Antibody variants against a DUF2442 domain-containing protein

The target was a DUF2442 domain-containing protein from Betaproteobacteria, possibly a single domain of it. Its binding site lay mainly on beta strands and an adjoining loop, bordered by residues near the C-terminus.

Target sequence: MIWVTDAKALPGFCLWVRFSDNTEGEVDLKNFVANDPRPIVAALRDPAAFAAIRVEMDTVVWANGFDLAPEFLRAKARTHASA

Starting antibody Fv: VH: EVQLVESGGGLVQPGGSLRLSCAASGFTFSTHQMNWVRQAPGKGLEWVGEIGYYVFDYTTHYAESVKGRFTISRDDSKNSLYLQMNSLKTEDTAVYYCARLSKYKFLSEGPDYDKDPWGQGTTVTVSS VL: DIVMTQTPLSLSVTPGQPASISCKSSQSLVQSNGPTLLNWVLQKPGQSPQRLIYEVSNRASGVPDRFSGSGSGTDFTLKISRVEAEDVGVYYCMQLYGPPTFGQGTKLEIK

Predicted structure:
């Protein structure tokens, strides 16, 4: 089982995420945040709101209460091409 | 291939200064924490300090023996790591290595993650 | 700082015989959410150090299977099942749980 141990918001609606198996990666959420119709996600289109994250209950949680599953974050990080 | 190459060593008097450089190639330098490690003549390995990458705002940490005298910096656009050494003492005489001491694997990186290169070292001699 | 203590500090071994090196940390290296970051590094004569074992028991690329690592918590061991002439050098344990620290080194010589 995998979970989030650390995270930081990056410019351009991206996250850096570290996982419980000592792996890390960048997660690009630009299209997710732009296109998801749910109001709680739409609120994150504000860069300041997007940056307001913490690690709680072993995953990334935003100040507005939205969270993403560690499995989702890891899958995105595995396919992300870093520059 | 993954490489680290140090330069800038030499002979310097106590109280002097010296700047070491480390050129990195063969891996994505900007996503790795980097380290300086030294080895005094006939002695074991001693960690000198580390510098984080962009996620951690390039935060540095130092061994107590060098704190306040040594400064680590990096230039990711040049794939280069630096060690500025001030107020040098005879006990700073050593071979200085730059090294990648990996704790974490970046998920998008290829197979060179398993190589933790050390450079060949550069010799600093602090003597009157 | 986490102090790493190696024993013995020197080993003289007949070729073909086994060798064992102990490393103790001043505090547990167990992470609740990750592997134990205990490595072994070999410095052959006249060379820079090279990684031998990472995360307690994983051999680095190109390391022969006669090398094995084990242990947990504060107690770790490097074993060489049959020592060969190319194994001479100084072996260091190293932890990456906190700021990196090394054991004192164990010099392996052929008798």
């Amino acid at each position: 089982m995998i979970w989030v141990t650390d995270a930081k918001a990056l410019p351009g609606f991206c996250l850096w995420v570290r996982f419980s198996d000592n792996t890390e990666g960048e997660v690009d959420l630009k299209n997710f945040v732009a296109n998801d119709p749910r109001p709680i996600v739409a609120a994150l289109r504000d860069p300041a709101a997007f940056a307001a994250i913490r690690v709680e209950m072993d995953t990334v949680v935003w100040a507005n209460g939205f969270d993403l599953a560690p499995e989702f974050l890891r899958a995105k990080a595995r396919t992300h091409a870093s520059a | 291939e993954v490489q680290l190459v140090e330069s800038g060593g030499g002979l310097v008097q106590p109280g002097g200064s010296l700047r070491l450089s480390c050129a990195a190639s063969g891996f994505t330098f900007s996503t790795h924490q980097m380290n300086w490690v030294r080895q005094a003549p006939g002695k074991g390995l001693e960690w000198v300090g580390e510098i984080g990458y962009y996620v951690f705002d390039y935060t540095t940490h130092y061994a107590e023996s060098v704190k306040g005298r040594f400064t680590i910096s990096r230039d990711d656009s040049k794939n280069s790591l630096y060690l500025q050494m001030n107020s040098l003492k005879t006990e700073d005489t050593a071979v200085y290595y730059c090294a990648r001491l990996s704790k974490y694997k970046f998920l998008s990186e290829g197979p060179d993650y398993d190589k933790d290169p050390w450079g060949q070292g550069t010799t600093v001699t602090v003597s009157s | 700082d986490i102090v790493m203590t190696q024993t013995p500090l020197s080993l003289s071994v007949t070729p073909g015989q086994p060798a064992s090196i102990s490393c103790k940390s001043s505090q547990s290296l167990v992470q609740s959410n990750g592997p134990t970051l205990l490595n072994w590094v070999l410095q052959k004569p006249g060379q820079s150090p090279q990684r031998l074992i990472y995360e307690v028991s994983n051999r680095a690329s190109g390391v022969p299977d006669r090398f094995s690592g084990s242990g947990s918590g504060t107690d770790f061991t490097l074993k060489i099942s049959r020592v060969e002439a190319e194994d001479v050098g100084v072996y260091y344990c190293m932890q990456l749980y906190g700021p990196p620290t090394f054991g004192q080194g164990t010099k392996l010589e052929i008798k």

Binder residues carry the prefix H: or L: for the heavy or light chain and are numbered sequentially along each chain; target residues have no prefix. In the starting design, CDR-H3 paired with the target backbone at N22 and E24, CDR-H2 covered K8 and W16, and CDR-L1 met T5 and N22. Every structure described here, and every gain, loss or lack of change, was estimated by computation and not measured. Each variant was compared with its parent, the best design up to that round.

Round 1. The mutation L:P35I replaced a CDR-L1 proline that rested against N22. The variant was a far poorer predicted binder. It could not be placed reliably on the target, so the contacts offered no explanation, although the proline ring may have steadied the loop in this parent.

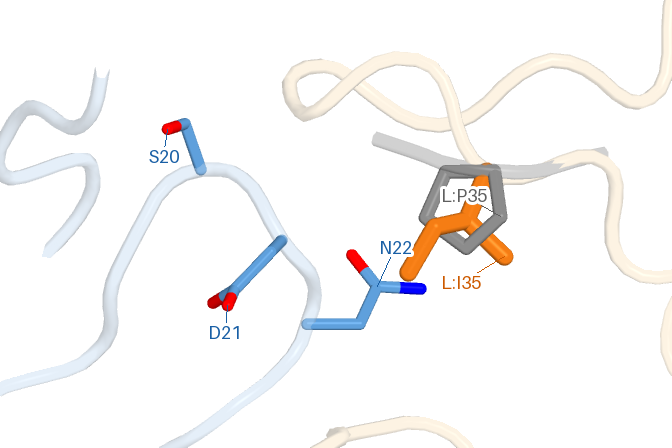
L:P35I overlaid on the parent's pose, with the old side chain gray, the new one orange and target residues S20, D21 and N22 blue. The close-ups each come from a single predicted structure, whose polar contacts are dashed; the text counts only contacts that most of the models share.

Round 2. In the same loop, L:N33E put a glutamate where asparagine had touched T5. A far poorer predicted binder resulted, with no dependable model of the complex. The longer, charged side chain may have been unwelcome at a site that already carried several acids.

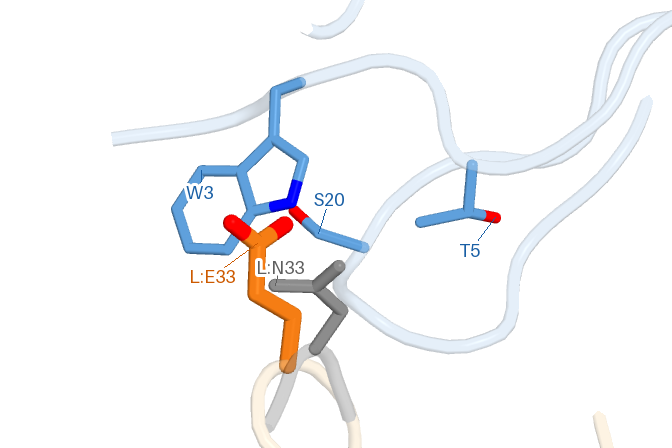
L:N33E superimposed on the parent's pose beside W3, T5 and S20.

Round 3. H:Y104R altered a CDR-H3 tyrosine that hydrogen-bonded to R18 and lay against R18, N22 and E24. This made a much poorer predicted binder, whose position on the target was uncertain. Plausibly, arginine gave up the ring's packing while bringing a positive charge close to R18.

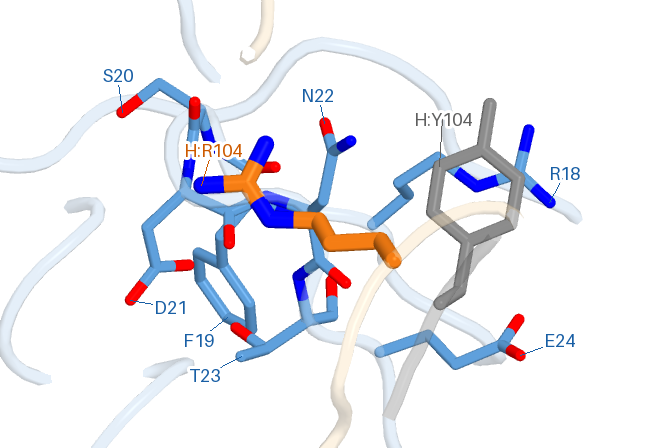
H:Y104R laid onto the parent's pose near R18, N22 and E24.

Round 4. H:L107R changed a leucine that nestled among F19, T23, E24, R74, A77 and R78 and shared a backbone hydrogen bond with E24. The variant was a far poorer predicted binder, and its contacts could not be assigned. A partly nonpolar recess flanked by arginines was probably a bad place for another positive charge.

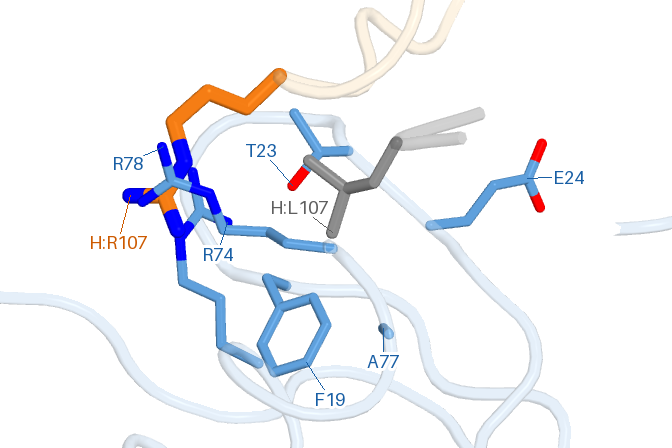
H:L107R in the parent's pose among F19, T23, E24, R74, A77 and R78.

Round 5. H:Y104H substituted a smaller ring for the tyrosine bonded to R18. It too gave a much poorer predicted binder, without a trustworthy placement. The losses with both histidine and arginine suggested that this parent depended on the shape of tyrosine and the reach of its hydroxyl.

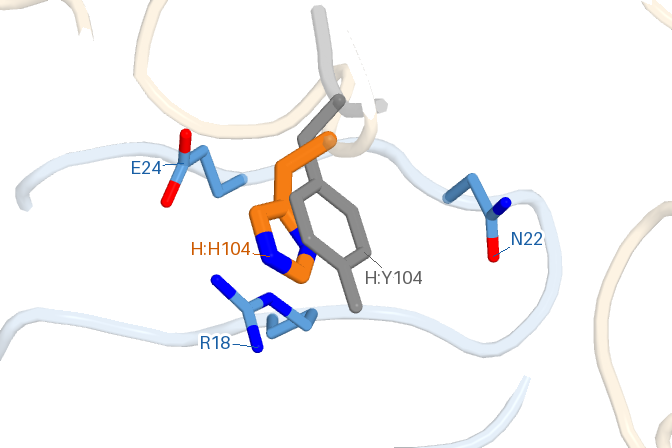
H:Y104H overlaid on the parent's pose with R18, N22 and E24.

Round 6. H:F106L removed a CDR-H3 ring that lay across W16, E24, G25 and E26. The leucine variant was a far poorer predicted binder and found no well-defined orientation. Glycine leaves a strand's backbone exposed, and a flat ring probably covered G25 better than a branched side chain could.

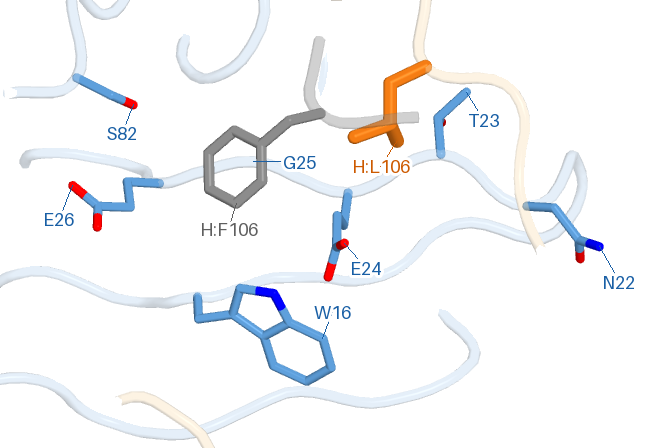
H:F106L superimposed on the parent's pose against W16, E24, G25 and E26.

Round 7. L:P35Q exchanged the proline beside N22 for glutamine. The result was a far poorer predicted binder, again with an unresolved interface. Since polar and nonpolar replacements fared alike, the starting design, which was still the parent, may have relied on proline's rigidity.

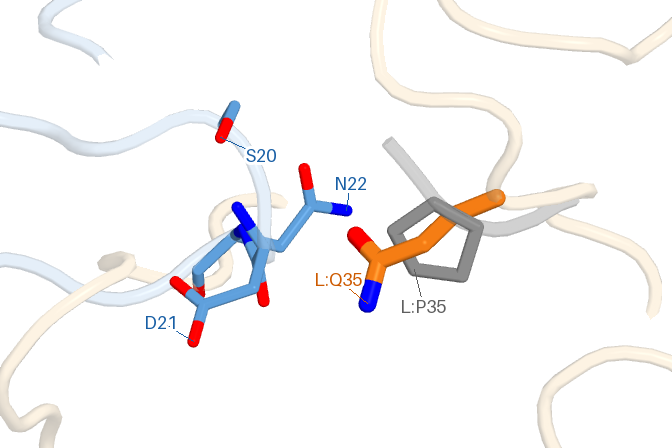
L:P35Q laid onto the parent's pose near S20, D21 and N22.

Round 8. H:T31F enlarged a CDR-H1 threonine that had no consistent contact with the target. The variant was a better predicted binder and became the parent. The phenylalanine only grazed E26, but H:Y53 gained a hydrogen bond to R18, while H:L107 lost its packing against E24. The benefit was perhaps indirect, with the ring adjusting how neighbouring loops sat.

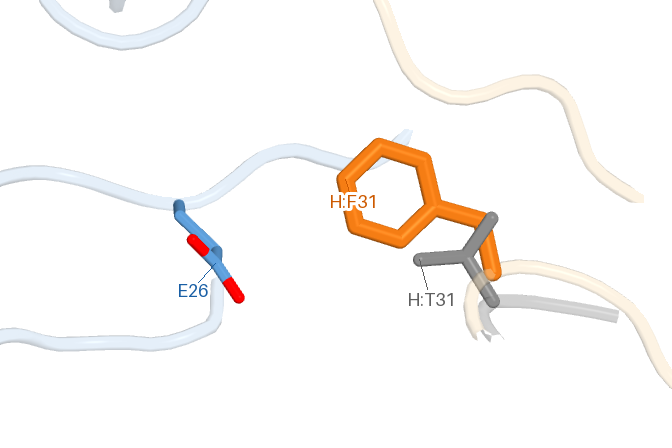
H:T31F shown with target residue E26.

Round 9. H:S108D placed an acid at a CDR-H3 serine that, in this parent, just brushed A77 and H80. It yielded a poorer predicted binder. The aspartate settled against S82, and the bond between H:Y53 and R18 disappeared. That loss may have outweighed a contact with the target's tail.

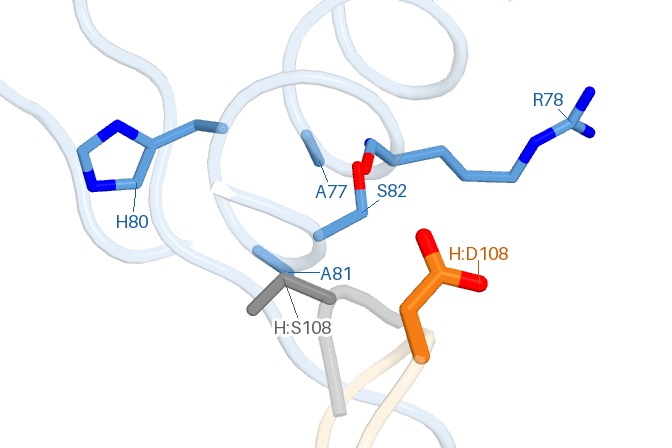
H:S108D beside A77, R78, H80, A81 and S82.

Round 10. L:P35I was made again, now in the parent carrying H:T31F, where the proline touched D21 and N22. This time the variant was a far better predicted binder, and it was carried forward. Isoleucine kept the proline's contacts while the surrounding loop engaged differently: L:Q31 hydrogen-bonded to N22, and L:N33 left T5 to bond with N22 and the S20 backbone. Removing proline probably freed the loop to form this network. The contrast with round 1 showed that the effect depended on H:T31F, although the contacts did not reveal how.

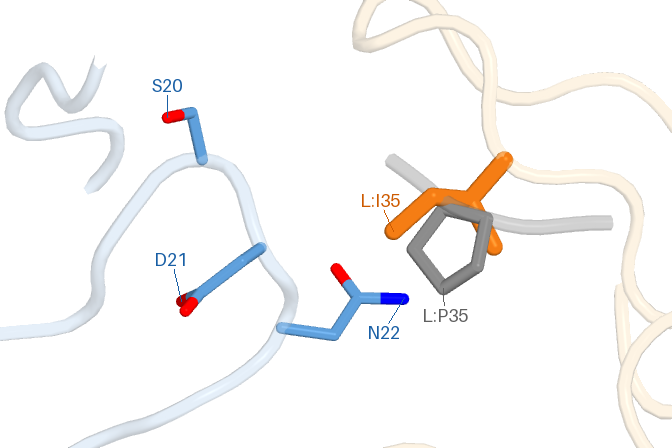
L:P35I next to S20, D21 and N22.

Round 11. H:F106H introduced a polar ring where phenylalanine covered W16, E24 and G25. A better predicted binder emerged and took over as parent. Histidine gave up W16, lay along E24, G25 and E26, and hydrogen-bonded to E26; H:L107 also regained its packing against E24. Unlike the leucine tried in the starting design, histidine preserved a flat face and offered the acid a partner, which likely explained the gain.

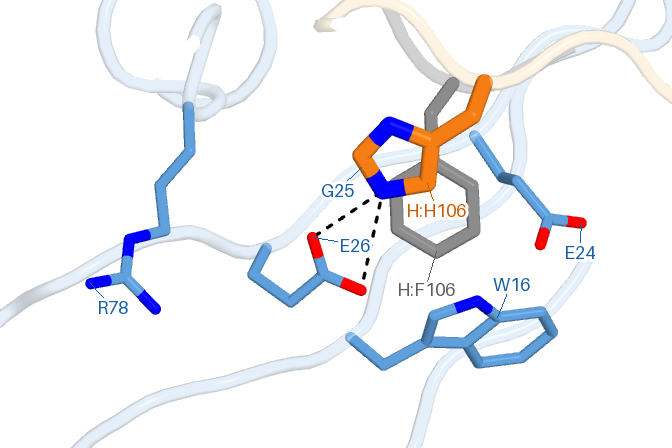
H:F106H with W16, E24, G25 and E26.

Round 12. H:F31E replaced the phenylalanine that lightly touched E24 and E26. The variant was a poorer predicted binder. Its glutamate sat close to E26, H:H106 lost its bond and packing there, and H:Y53 traded its bond to R18 for one to W16. Repulsion between the acids was the likely cause, and renewed packing of H:Y104 against E24 apparently did not compensate.

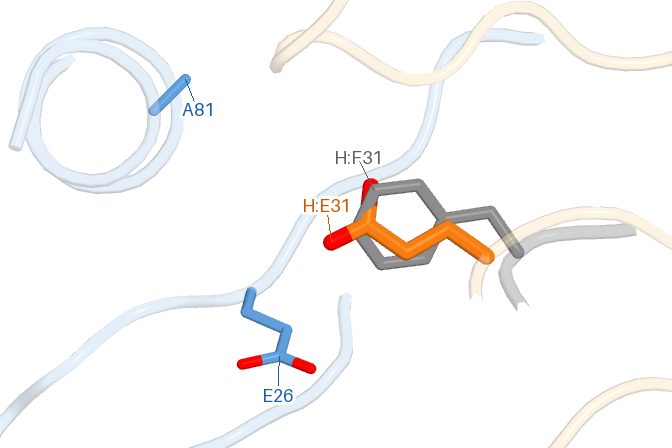
H:F31E shown with E26 and A81.

Round 13. H:V55I lengthened a CDR-H2 valine that leaned on K8 and W16. Predicted binding was about the same, so the parent was retained. Isoleucine touched the same residues, while H:Y54 lost contact with L10. Valine seemingly supplied enough nonpolar surface for this patch.

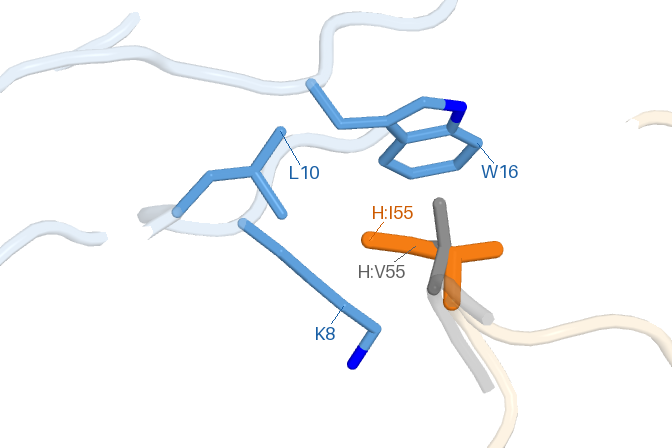
H:V55I near K8, L10 and W16.

Round 14. L:I35S put a small polar residue in place of the isoleucine lying against D21 and N22. The variant was a comparable predicted binder and was not adopted. Serine hydrogen-bonded to N22, which may have offset the lost packing. Alternatively, in the presence of H:T31F, being free of proline may have mattered more than side-chain bulk.

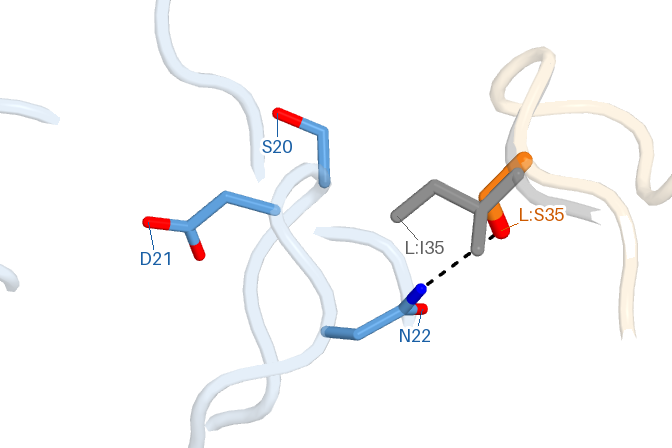
L:I35S beside S20, D21 and N22.

Round 15. H:S108T added a methyl group to the serine, which now skimmed H80 and A81. This made neither a better nor a poorer predicted binder, and the parent stood. Threonine had only glancing contact with A81, consistent with a peripheral position that accepted small neutral residues more readily than aspartate.

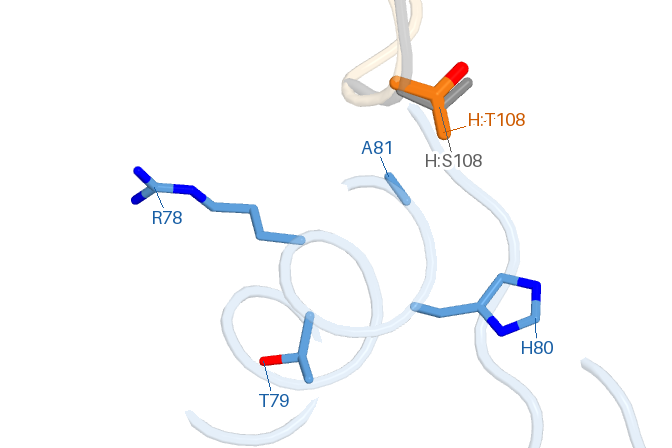
H:S108T with R78, T79, H80 and A81.

The best design of the series carried H:T31F + H:F106H + L:P35I. It was a far better predicted binder than the starting design, and its interface was modelled with confidence.

Final sequence: VH: EVQLVESGGGLVQPGGSLRLSCAASGFTFSFHQMNWVRQAPGKGLEWVGEIGYYVFDYTTHYAESVKGRFTISRDDSKNSLYLQMNSLKTEDTAVYYCARLSKYKHLSEGPDYDKDPWGQGTTVTVSS VL: DIVMTQTPLSLSVTPGQPASISCKSSQSLVQSNGITLLNWVLQKPGQSPQRLIYEVSNRASGVPDRFSGSGSGTDFTLKISRVEAEDVGVYYCMQLYGPPTFGQGTKLEIK

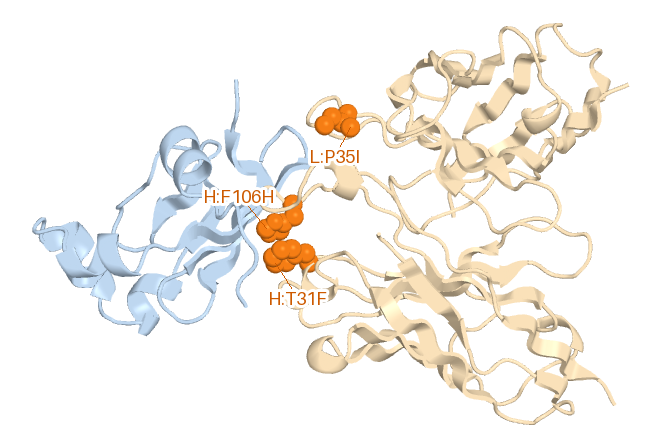
The whole final complex, with the target pale blue, the binder pale orange and the side chains that differ from the start as orange spheres.

The predictions favored a binder built around the target stretch from R18 to E26, with H:K105 and H:L107 pairing with its backbone. Along this stretch they preferred tyrosine at H:104 against R18, leucine at H:107 against F19 and T23, and a flat ring at H:106 over G25, best of all a histidine bonded to E26. In CDR-H2, H:Y53 and H:Y54 supplied hydrogen bonds to R18, E24 and E26, while H:F56 and either valine or isoleucine at H:55 covered K8 and W16.

Around that core, the predictions favored phenylalanine at H:31 and, with it present, isoleucine or serine at L:35, alongside the amides of L:Q31 and L:N33 bonded to the loop at N22. They disfavored acids at H:31 and H:108. In the starting design, they also disfavored glutamate at L:33, arginine or histidine at H:104, leucine at H:106 and arginine at H:107. Replacing L:P35 was costly without H:T31F, so a preference seen in one parent needed checking in the next.